# Reading an antibody interface on CutA

The antibody Fv in this study covered a mixed surface on the periplasmic divalent cation tolerance protein CutA from Thermodesulfobacteriaceae. The patch included helices rich in charged side chains, a loop with exposed backbone, and strands carrying aromatic rings.

Target sequence: MSGEVVLLYVTAGSQEEALKIAKTLVEERLCACVNVFPEISSIYWWEGKVQEDREAVLLVKTRREFAEKVKSRILEIHSYTCPCILEIPVIGGHEAFIDWILMETRSS

Starting design: VH: EVQLQQSGPELVKPGASVKMSCKASGYDFTLSSIHWVKQKPGQGLEWIGFILPSIGDTKYNEKFKGKATLTSDKSSSTAYMELSSLTSKDSAVYYCARRDLWGKGLDYWGQGTTLTVSS VL: DVLMTQTPLSLPVSLGDQASISCRSSQSVSFHNLPGDVEWYLQKPGQSPKLLIYKTSNRASGVPDRFSGSGSGTDFTLKISRVEAEDLGVYYCFQKAGNTRTFGGGTKLEIK

Predicted complex (target, then binder):
């Protein structure tokens, strides 16, 4: 049931922040797991200039129906007021892993 | 129904510490944040900080770092705030309030705990 | 250090009047810190604050539709289309600023 799973692509200011967000989401059963990438280069336009920052990335694996709760929870605890939070549909994958995500995020 | 029941009034001497409580009921305590707010008599609201009961993580208004310590106990669904090195400037009503997972505001507030610091 | 400047500090009205309360954030704008939404709270004498508006314009449960919130960037407004006696009290705006939150100084809505 791949259509019932999504990834959330999230950036954070540091690995430390990303790990705190990840642990919060997993402890609260808002997702099955989070991959944290400790450092990326972010390159973007801002006020007519190309900027370069160092950030961390979270990939949040969760049930599609939890996506809005996950976004809201991240927005509350994130140090950015406008963090990157992008929902990416999962169109397929290893069935047992998809089933595991759904089992770990079932409604109580 | 959601309720936040705060501990009763405190009368303490300068230099002491006090620990007040906020007991939550009617919802899953671990799926919220608990915010603390100060209000001196006749004055406005001042945000102190919040705690995430799920993992115990906290954020503080810089003004209250070193003054306030936020903790919680999942098993009793209770949040705590300890205020240290009390002075008369700490005399106020202190509120707890929750924010749920839906990102709505601080939708339920406790009744407030009055702290009086006098010699 | 973000300041939420509310105006006016006191707003005398007659019952049935329209009321408007402004809140301005001093938050610096950057790519990661675009000004966030505000919430509005009403505190009646002797009571805890009560949520009126969240996410700038959404009414909380049980809040009459005579209350409306608006704004963007650093400027936010709460309007009451027809003031009733139960609306009297002190109004506060509230905004997230990075790792902190800030209340405005308050606006007392009172009878002329």
């Amino acid at each position: 049931m791949s259509g019932e799973v999504v990834l959330l692509y999230v950036t954070a200011g540091s690995q430390e922040e990303a790990l705190k967000i990840a642990k919060t989401l997993v402890e609260e059963r808002l997702c099955a797991c989070v991959n944290v990438f400790p450092e990326i280069s972010s390159i973007y336009w801002w006020e007519g200039k190309v900027q370069e920052d160092r950030e961390a990335v979270l990939l949040v694996k969760t049930r599609r129906e939890f996506a809005e709760k996950v976004k809201s929870r991240i927005l509350e605890i994130h140090s950015y007021t406008c963090p990157c939070i992008l929902e990416i549909p999962v169109i397929g994958g290893h069935e047992a892993f998809i089933d595991w995500i759904l089992m770990e995020t079932r409604s109580s | 129904e959601v309720q936040l029941q705060q501990s009763g009034p405190e009368l303490v001497k300068p230099g002491a510490s006090v620990k007040m409580s906020c007991k939550a009921s009617g919802y899953d305590f671990t799926l919220s944040s608990i915010h603390w707010v100060k209000q001196k008599p006749g004055q406005g609201l001042e945000w102190i900080g919040f705690i995430l009961p799920s993992i115990g993580d906290t954020k503080y208004n810089e003004k209250f770092k070193g003054k306030a310590t936020l903790t919680s106990d999942k098993s009793s669904s209770t949040a705590y705030m300890e205020l240290s090195s009390l002075t008369s400037k700490d005399s106020a009503v202190y509120y707890c309030a929750r924010r749920d997972l839906w990102g709505k505001g601080l939708d339920y507030w406790g009744q407030g705990t009055t702290l009086t610091v006098s010699s | 250090d973000v300041l939420m400047t509310q105006t006016p500090l006191s707003l005398p009205v007659s019952l049935g009047d329209q009321a408007s309360i402004s809140c301005r954030s001093s938050q610096s704008v950057s790519f990661h810190n675009l000004p966030g939404d505000v919430e509005w709270y009403l505190q009646k004498p002797g009571q805890s604050p009560k949520l009126l508006i969240y996410k700038t314009s959404n009414r909380a449960s049980g809040v009459p539709d005579r209350f409306s919130g608006s704004g963007s960037g650093t400027d936010f407004t709460l309007k009451i289309s027809r003031v009733e006696a139960e609306d009297l009290g002190v109004y506060y705006c509230f905004q997230k600023a990075g790792n902190t939150r800030t209340f405005g100084g308050g606006t007392k809505l009172e009878i002329k």

All structures and binding effects described here were computed, and none was measured. Numbering is sequential along each chain. Binder residues carry VH or VL, and residues without a chain label belong to CutA.

In the starting model, VH covered the helices, with VH S33, VH H35 and VH R99 converging on the target's E76. VL followed the loop from H78 to C82 and reached Y44 and W46. Each candidate was made from, and compared with, the best design so far, called the reference.

## 1. VH I55→T

With VH I55→T, predicted affinity improved over the starting design. In CDR-H2, the isoleucine had rested against T24 and E27, whereas threonine touched only T24. Elsewhere, VL L34 gained contact with W46. A smaller side chain may have fitted more comfortably against this polar helix. The replacement was carried forward.

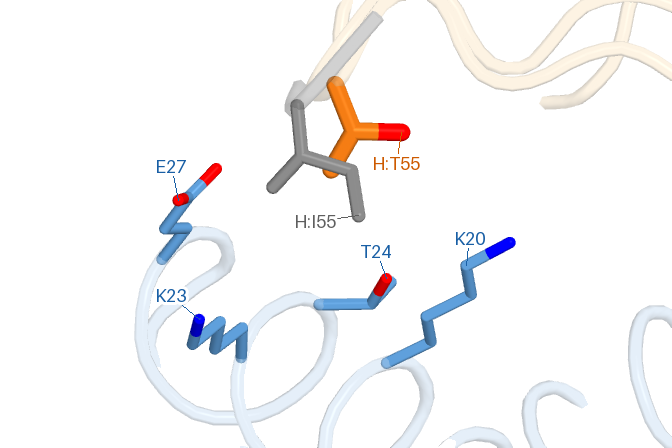
VH I55→T near target K20, K23, T24 and E27, with the old side chain in gray, the new one in orange and target residues in blue. Throughout, dashed lines are the polar contacts of just the one model drawn; the text counts only contacts that most of the models share.

## 2. VH L52→K

The VH L52→K candidate's engagement with CutA was predicted to fade sharply. This CDR-H2 leucine had made a hydrophobic contact with I77. The lysine version could not be placed reliably, so its contacts were unknown, but a positive charge probably suited the neighborhood of I77 and R73 poorly. Leucine stayed.

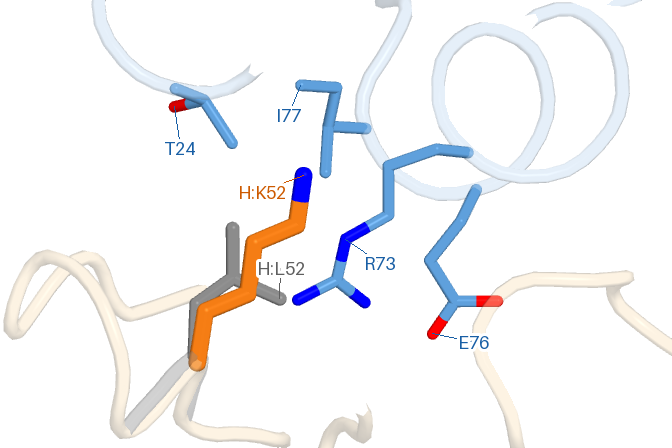
VH L52→K, laid onto the earlier design's pose, with target T24, R73, E76 and I77.

## 3. VL K55→T

Carrying VL K55→T, the binder formed a modelled interaction about as strong as the reference's. The CDR-L2 lysine had only grazed S72, and threonine made no consistent contact with the target. VH D57 gained packing against K20 without evident benefit. The VL position appeared peripheral, and the reference was unchanged.

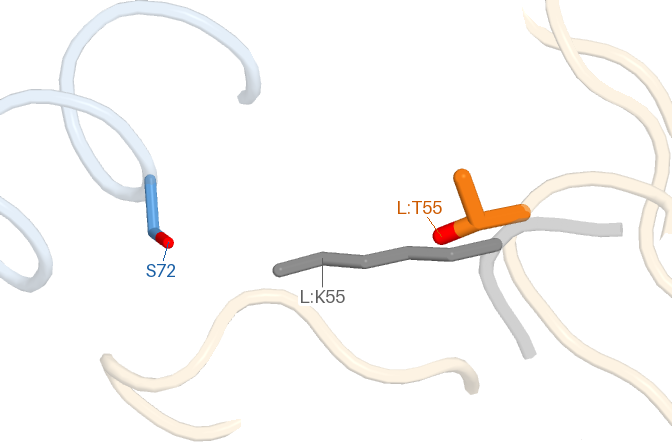
VL K55→T beside target S72.

## 4. VH L52→R

For VH L52→R, computed affinity fell far below the reference's. No dependable binding arrangement emerged once arginine replaced the leucine lying against I77. Since lysine had fared similarly, the likely explanation was that this site needed compact nonpolar packing and could not accommodate a long, positive side chain. The replacement was dropped.

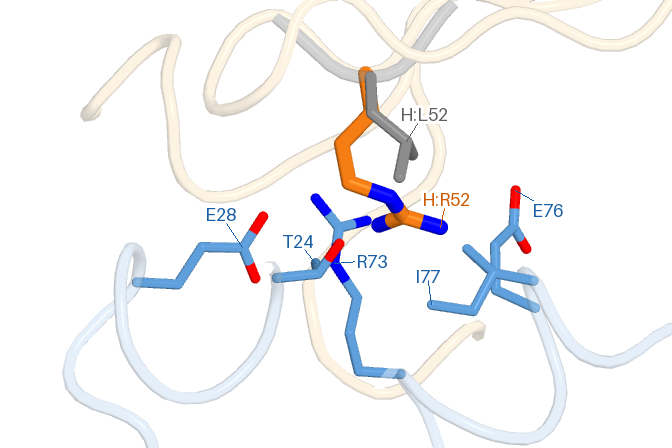
VH L52→R, overlaid on the earlier design's pose, with target T24, E28, R73, E76 and I77.

## 5. VL F31→S + VL G98→H

Predicted engagement weakened greatly with VL F31→S + VL G98→H. The CDR-L1 phenylalanine had leaned on Y44 and W46, while the CDR-L3 glycine had hydrogen-bonded to T81 through its backbone. The candidate's own placement was uncertain. Serine removed an aromatic ring, and histidine might have crowded the target loop, but their effects could not be separated. Neither was kept.

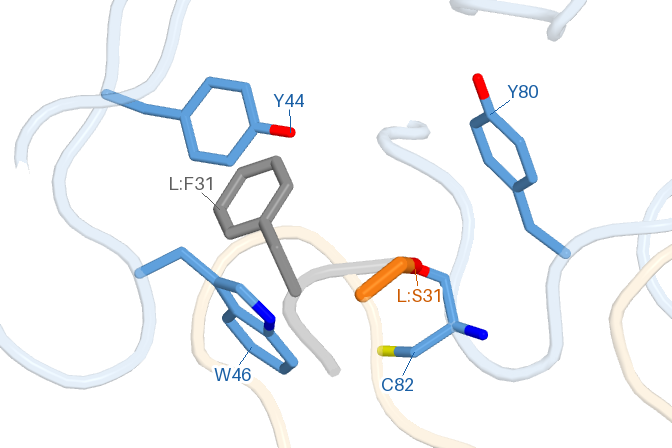
VL F31→S with target Y44, W46, Y80 and C82.

## 6. VH W102→D + VL N33→Q

With VH W102→D + VL N33→Q, the binder was predicted to hold CutA more strongly than the reference did. In CDR-H3, tryptophan had packed against K69 and made a backbone hydrogen bond to S72; aspartate only brushed both. In CDR-L1, glutamine preserved the asparagine's hydrogen bonds to T81 and added one to the backbone of S79.

Elsewhere, VH F50 settled against E76, while VH L31 left E28 and VL K96 lost its bond to the L75 backbone. Glutamine's longer reach may have helped, as may a negative charge near K69, but neither replacement was tested alone. Both entered the reference.

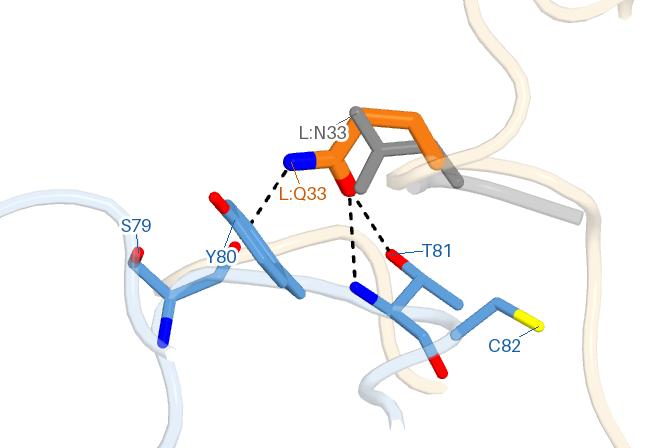
VL N33→Q with target S79, Y80, T81 and C82.

## 7. VH S32→N + VH L101→H

After VH S32→N + VH L101→H, predicted affinity was lower than the reference's. At the CDR-H1 position, serine and asparagine both made only marginal contact with R73. The CDR-H3 leucine had lain against L30, K69 and R73, with a backbone hydrogen bond to S72. Histidine kept L30 and R73 and bonded to E28, but gave up K69 and S72.

Packing was gained and lost elsewhere, and the hydrogen bond from VH H35 to E76 disappeared. The new contacts apparently did not repay these disturbances, and the pair was set aside.

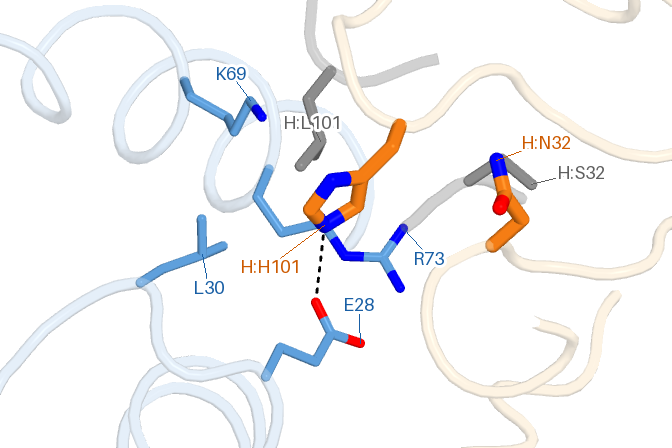
VH S32→N + VH L101→H with target E28, L30, K69 and R73.

## 8. VL G98→T

The VL G98→T candidate's modelled engagement dropped steeply. Glycine's backbone hydrogen bond to T81 gave way to glancing contacts with S79 and T81. Other losses included VH F50 against E76, VH K59 against I77, and the bond from VL H32 to D53.

Glycine permits close approaches and backbone angles that other residues resist. A need for those properties would also fit candidate 5, which had histidine here. Glycine was retained.

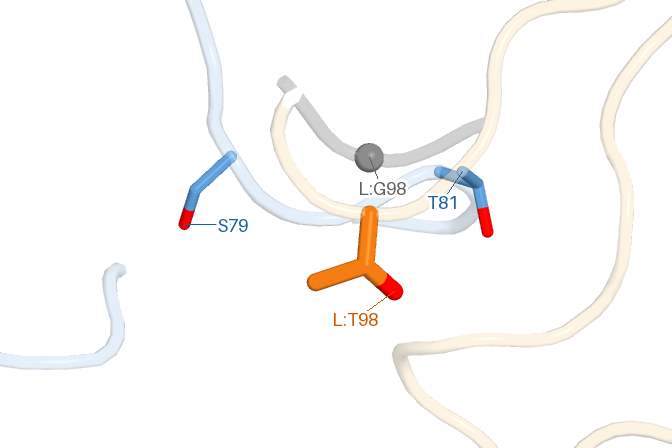
VL G98→T beside target S79 and T81.

## 9. VL R101→K

Carrying VL R101→K, the binder formed a far weaker predicted interaction than the reference. This CDR-L3 arginine had hydrogen-bonded to the backbone of E76, and the lysine candidate yielded no trustworthy complex. Because the charge was conserved, arginine's reach and its flat array of hydrogen-bond donors probably mattered. Arginine stayed.

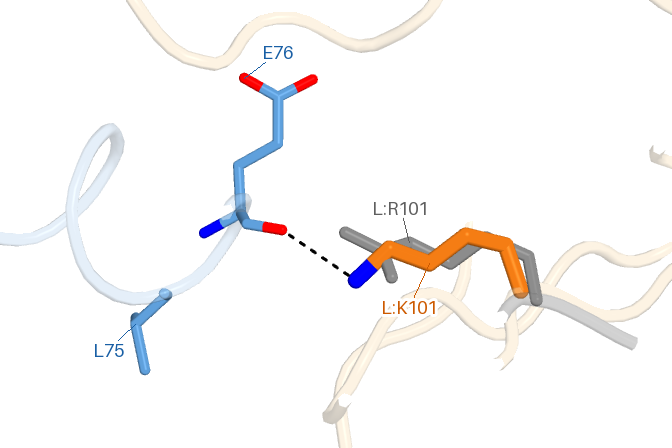
VL R101→K with target L75 and E76.

## 10. VL S30→G

With VL S30→G, computed affinity stayed about level with the reference's. Both residues merely skimmed W46 from CDR-L1, suggesting that the serine hydroxyl contributed little. New packing of VH L31 against E28 and VH R99 against E76 brought no clear advantage, and the replacement was not adopted.

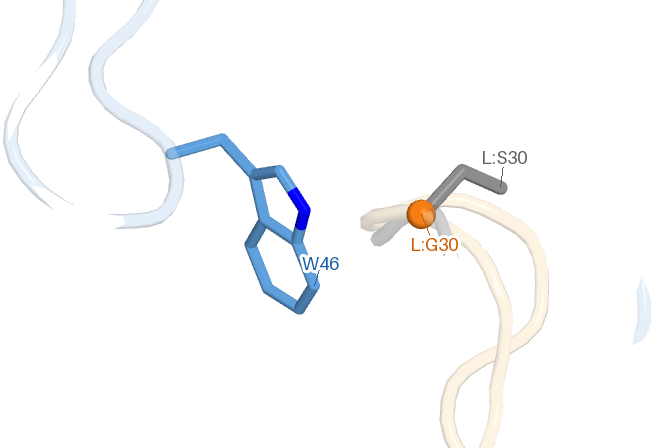
VL S30→G beside target W46.

## 11. VL K96→D

The VL K96→D candidate was expected to engage CutA much more weakly. From CDR-L3, lysine had hydrogen-bonded to the backbones of H78 and Y80 and rested against T81. Aspartate scarcely reached L75 and T81. VL Q33 and VL G98 also lost their bonds to T81, although VH picked up some contacts.

Backbone carbonyl oxygens accept hydrogen bonds, which lysine can donate and a charged aspartate cannot. Reversing the charge probably loosened the hold on the whole loop. The reference stood.

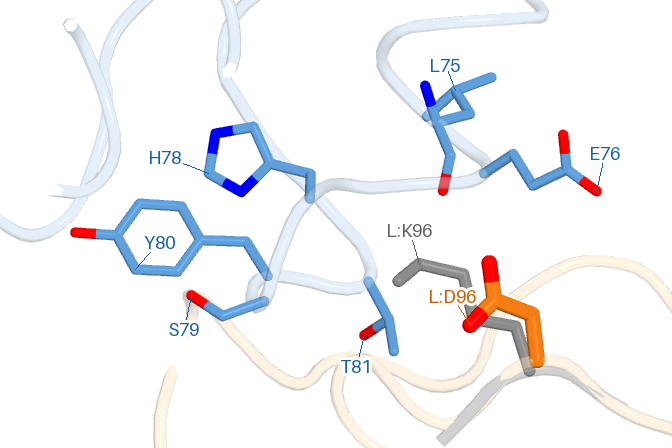
VL K96→D with target L75, E76, H78, S79, Y80 and T81.

## 12. VL L34→R + VL G36→T

Bearing VL L34→R + VL G36→T, the binder made a stronger modelled interaction than the reference. Both positions lay in CDR-L1. Arginine maintained the leucine's packing against W46 and C82, a reminder that a charged residue can still offer a packing surface. Glycine had hardly touched T81, whereas threonine sat against C82. VL K96 also recovered its bond to the L75 backbone.

Fuller coverage of C82 may have contributed, though the credit belonged to the pair. Both were carried forward.

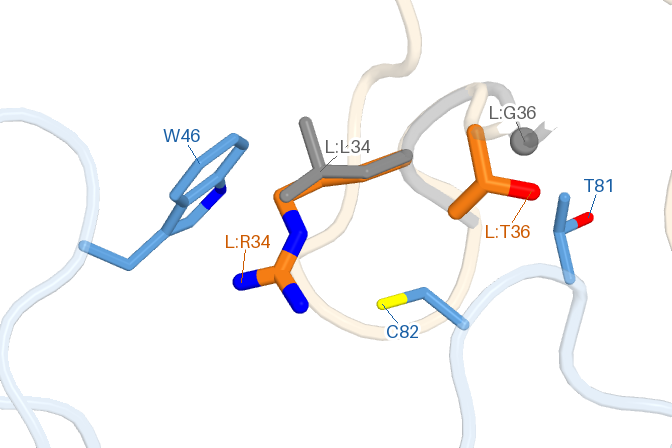
VL L34→R + VL G36→T with target W46, T81 and C82.

## 13. VH R99→L + VL S30→T

For VH R99→L + VL S30→T, predicted affinity was greatly diminished. The CDR-H3 arginine had formed a salt bridge with E76, while the serine had only grazed W46. The candidate could not be positioned with confidence. Removing a charge partner for E76 seemed the likelier cause, since VL S30 had tolerated glycine, but threonine there was never tested alone. Neither replacement was kept.

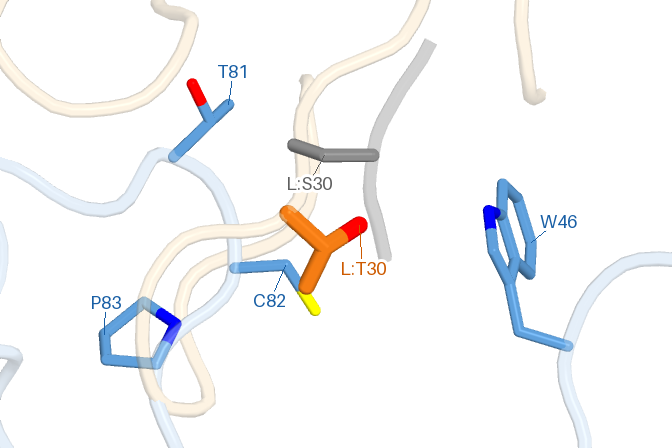
VL S30→T, laid onto the earlier design's pose, with target W46, T81, C82 and P83.

## 14. VH D102→T + VL Q33→R

Computed engagement declined with VH D102→T + VL Q33→R. The VH position remained marginal, with threonine just brushing S72. Glutamine had packed against Y80 and hydrogen-bonded to S79 and T81, whereas arginine made only a backbone hydrogen bond to T81.

VL H32 and VL R34 gained hydrogen bonds, but VL G98 lost its bond to T81 and VL R101 its salt bridge with E76. Disruption of glutamine's network was a plausible cause, though losing the negative charge near K69 could also have counted. The reference was unchanged.

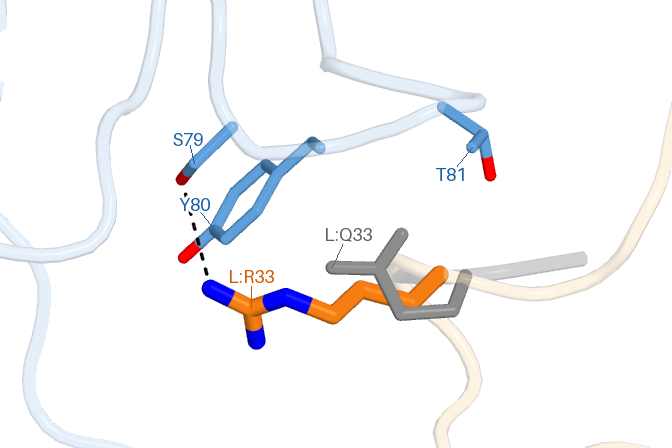
VL Q33→R with target S79, Y80 and T81.

## 15. VH T55→V

Carrying VH T55→V, the binder roughly matched the reference in predicted strength. Valine kept the contact with T24 and restored the one with E27, while VL K96 lost its bond to the L75 backbone. Valine resembles threonine in shape but lacks its hydroxyl, so the earlier gain over isoleucine probably reflected size more than polarity or release from E27. Threonine stayed.

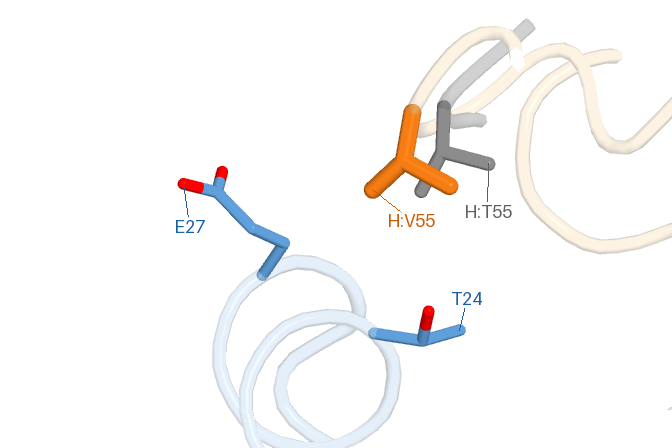
VH T55→V beside target T24 and E27.

## The resulting design and what CutA favored

The best design was candidate 12, containing VH I55→T + VH W102→D + VL N33→Q + VL L34→R + VL G36→T. It was predicted to bind far better than the starting design, and its interface was modelled with confidence.

Final design: VH: EVQLQQSGPELVKPGASVKMSCKASGYDFTLSSIHWVKQKPGQGLEWIGFILPSTGDTKYNEKFKGKATLTSDKSSSTAYMELSSLTSKDSAVYYCARRDLDGKGLDYWGQGTTLTVSS VL: DVLMTQTPLSLPVSLGDQASISCRSSQSVSFHQRPTDVEWYLQKPGQSPKLLIYKTSNRASGVPDRFSGSGSGTDFTLKISRVEAEDLGVYYCFQKAGNTRTFGGGTKLEIK

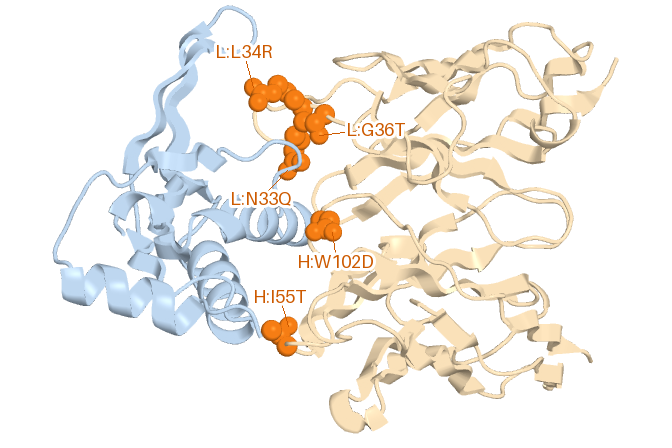
The whole final complex, with CutA in pale blue, the binder in pale orange and side chains that differ from the start as orange spheres.

On the helices, the predictions favored surrounding E76 with hydrogen-bond donors and positive charge, supplied by VH S33, VH H35, VH R99 and VL R101. Nearby, they favored nonpolar packing from VH L52 and, less certainly, VH L101, with a small branched residue at VH position 55.

Along the target loop, they favored partners for the exposed backbone: lysine at VL 96, glycine at VL 98 and, on evidence from paired replacements, glutamine at VL 33. The preferred design also kept aromatic VL F31 against Y44 and W46, and covered C82 with VL R34 and VL T36.

The predictions argued against long positive side chains at VH 52, an acid at VL 96, added bulk at VL 98, and giving up either arginine beside E76, even for lysine in the case of VL R101.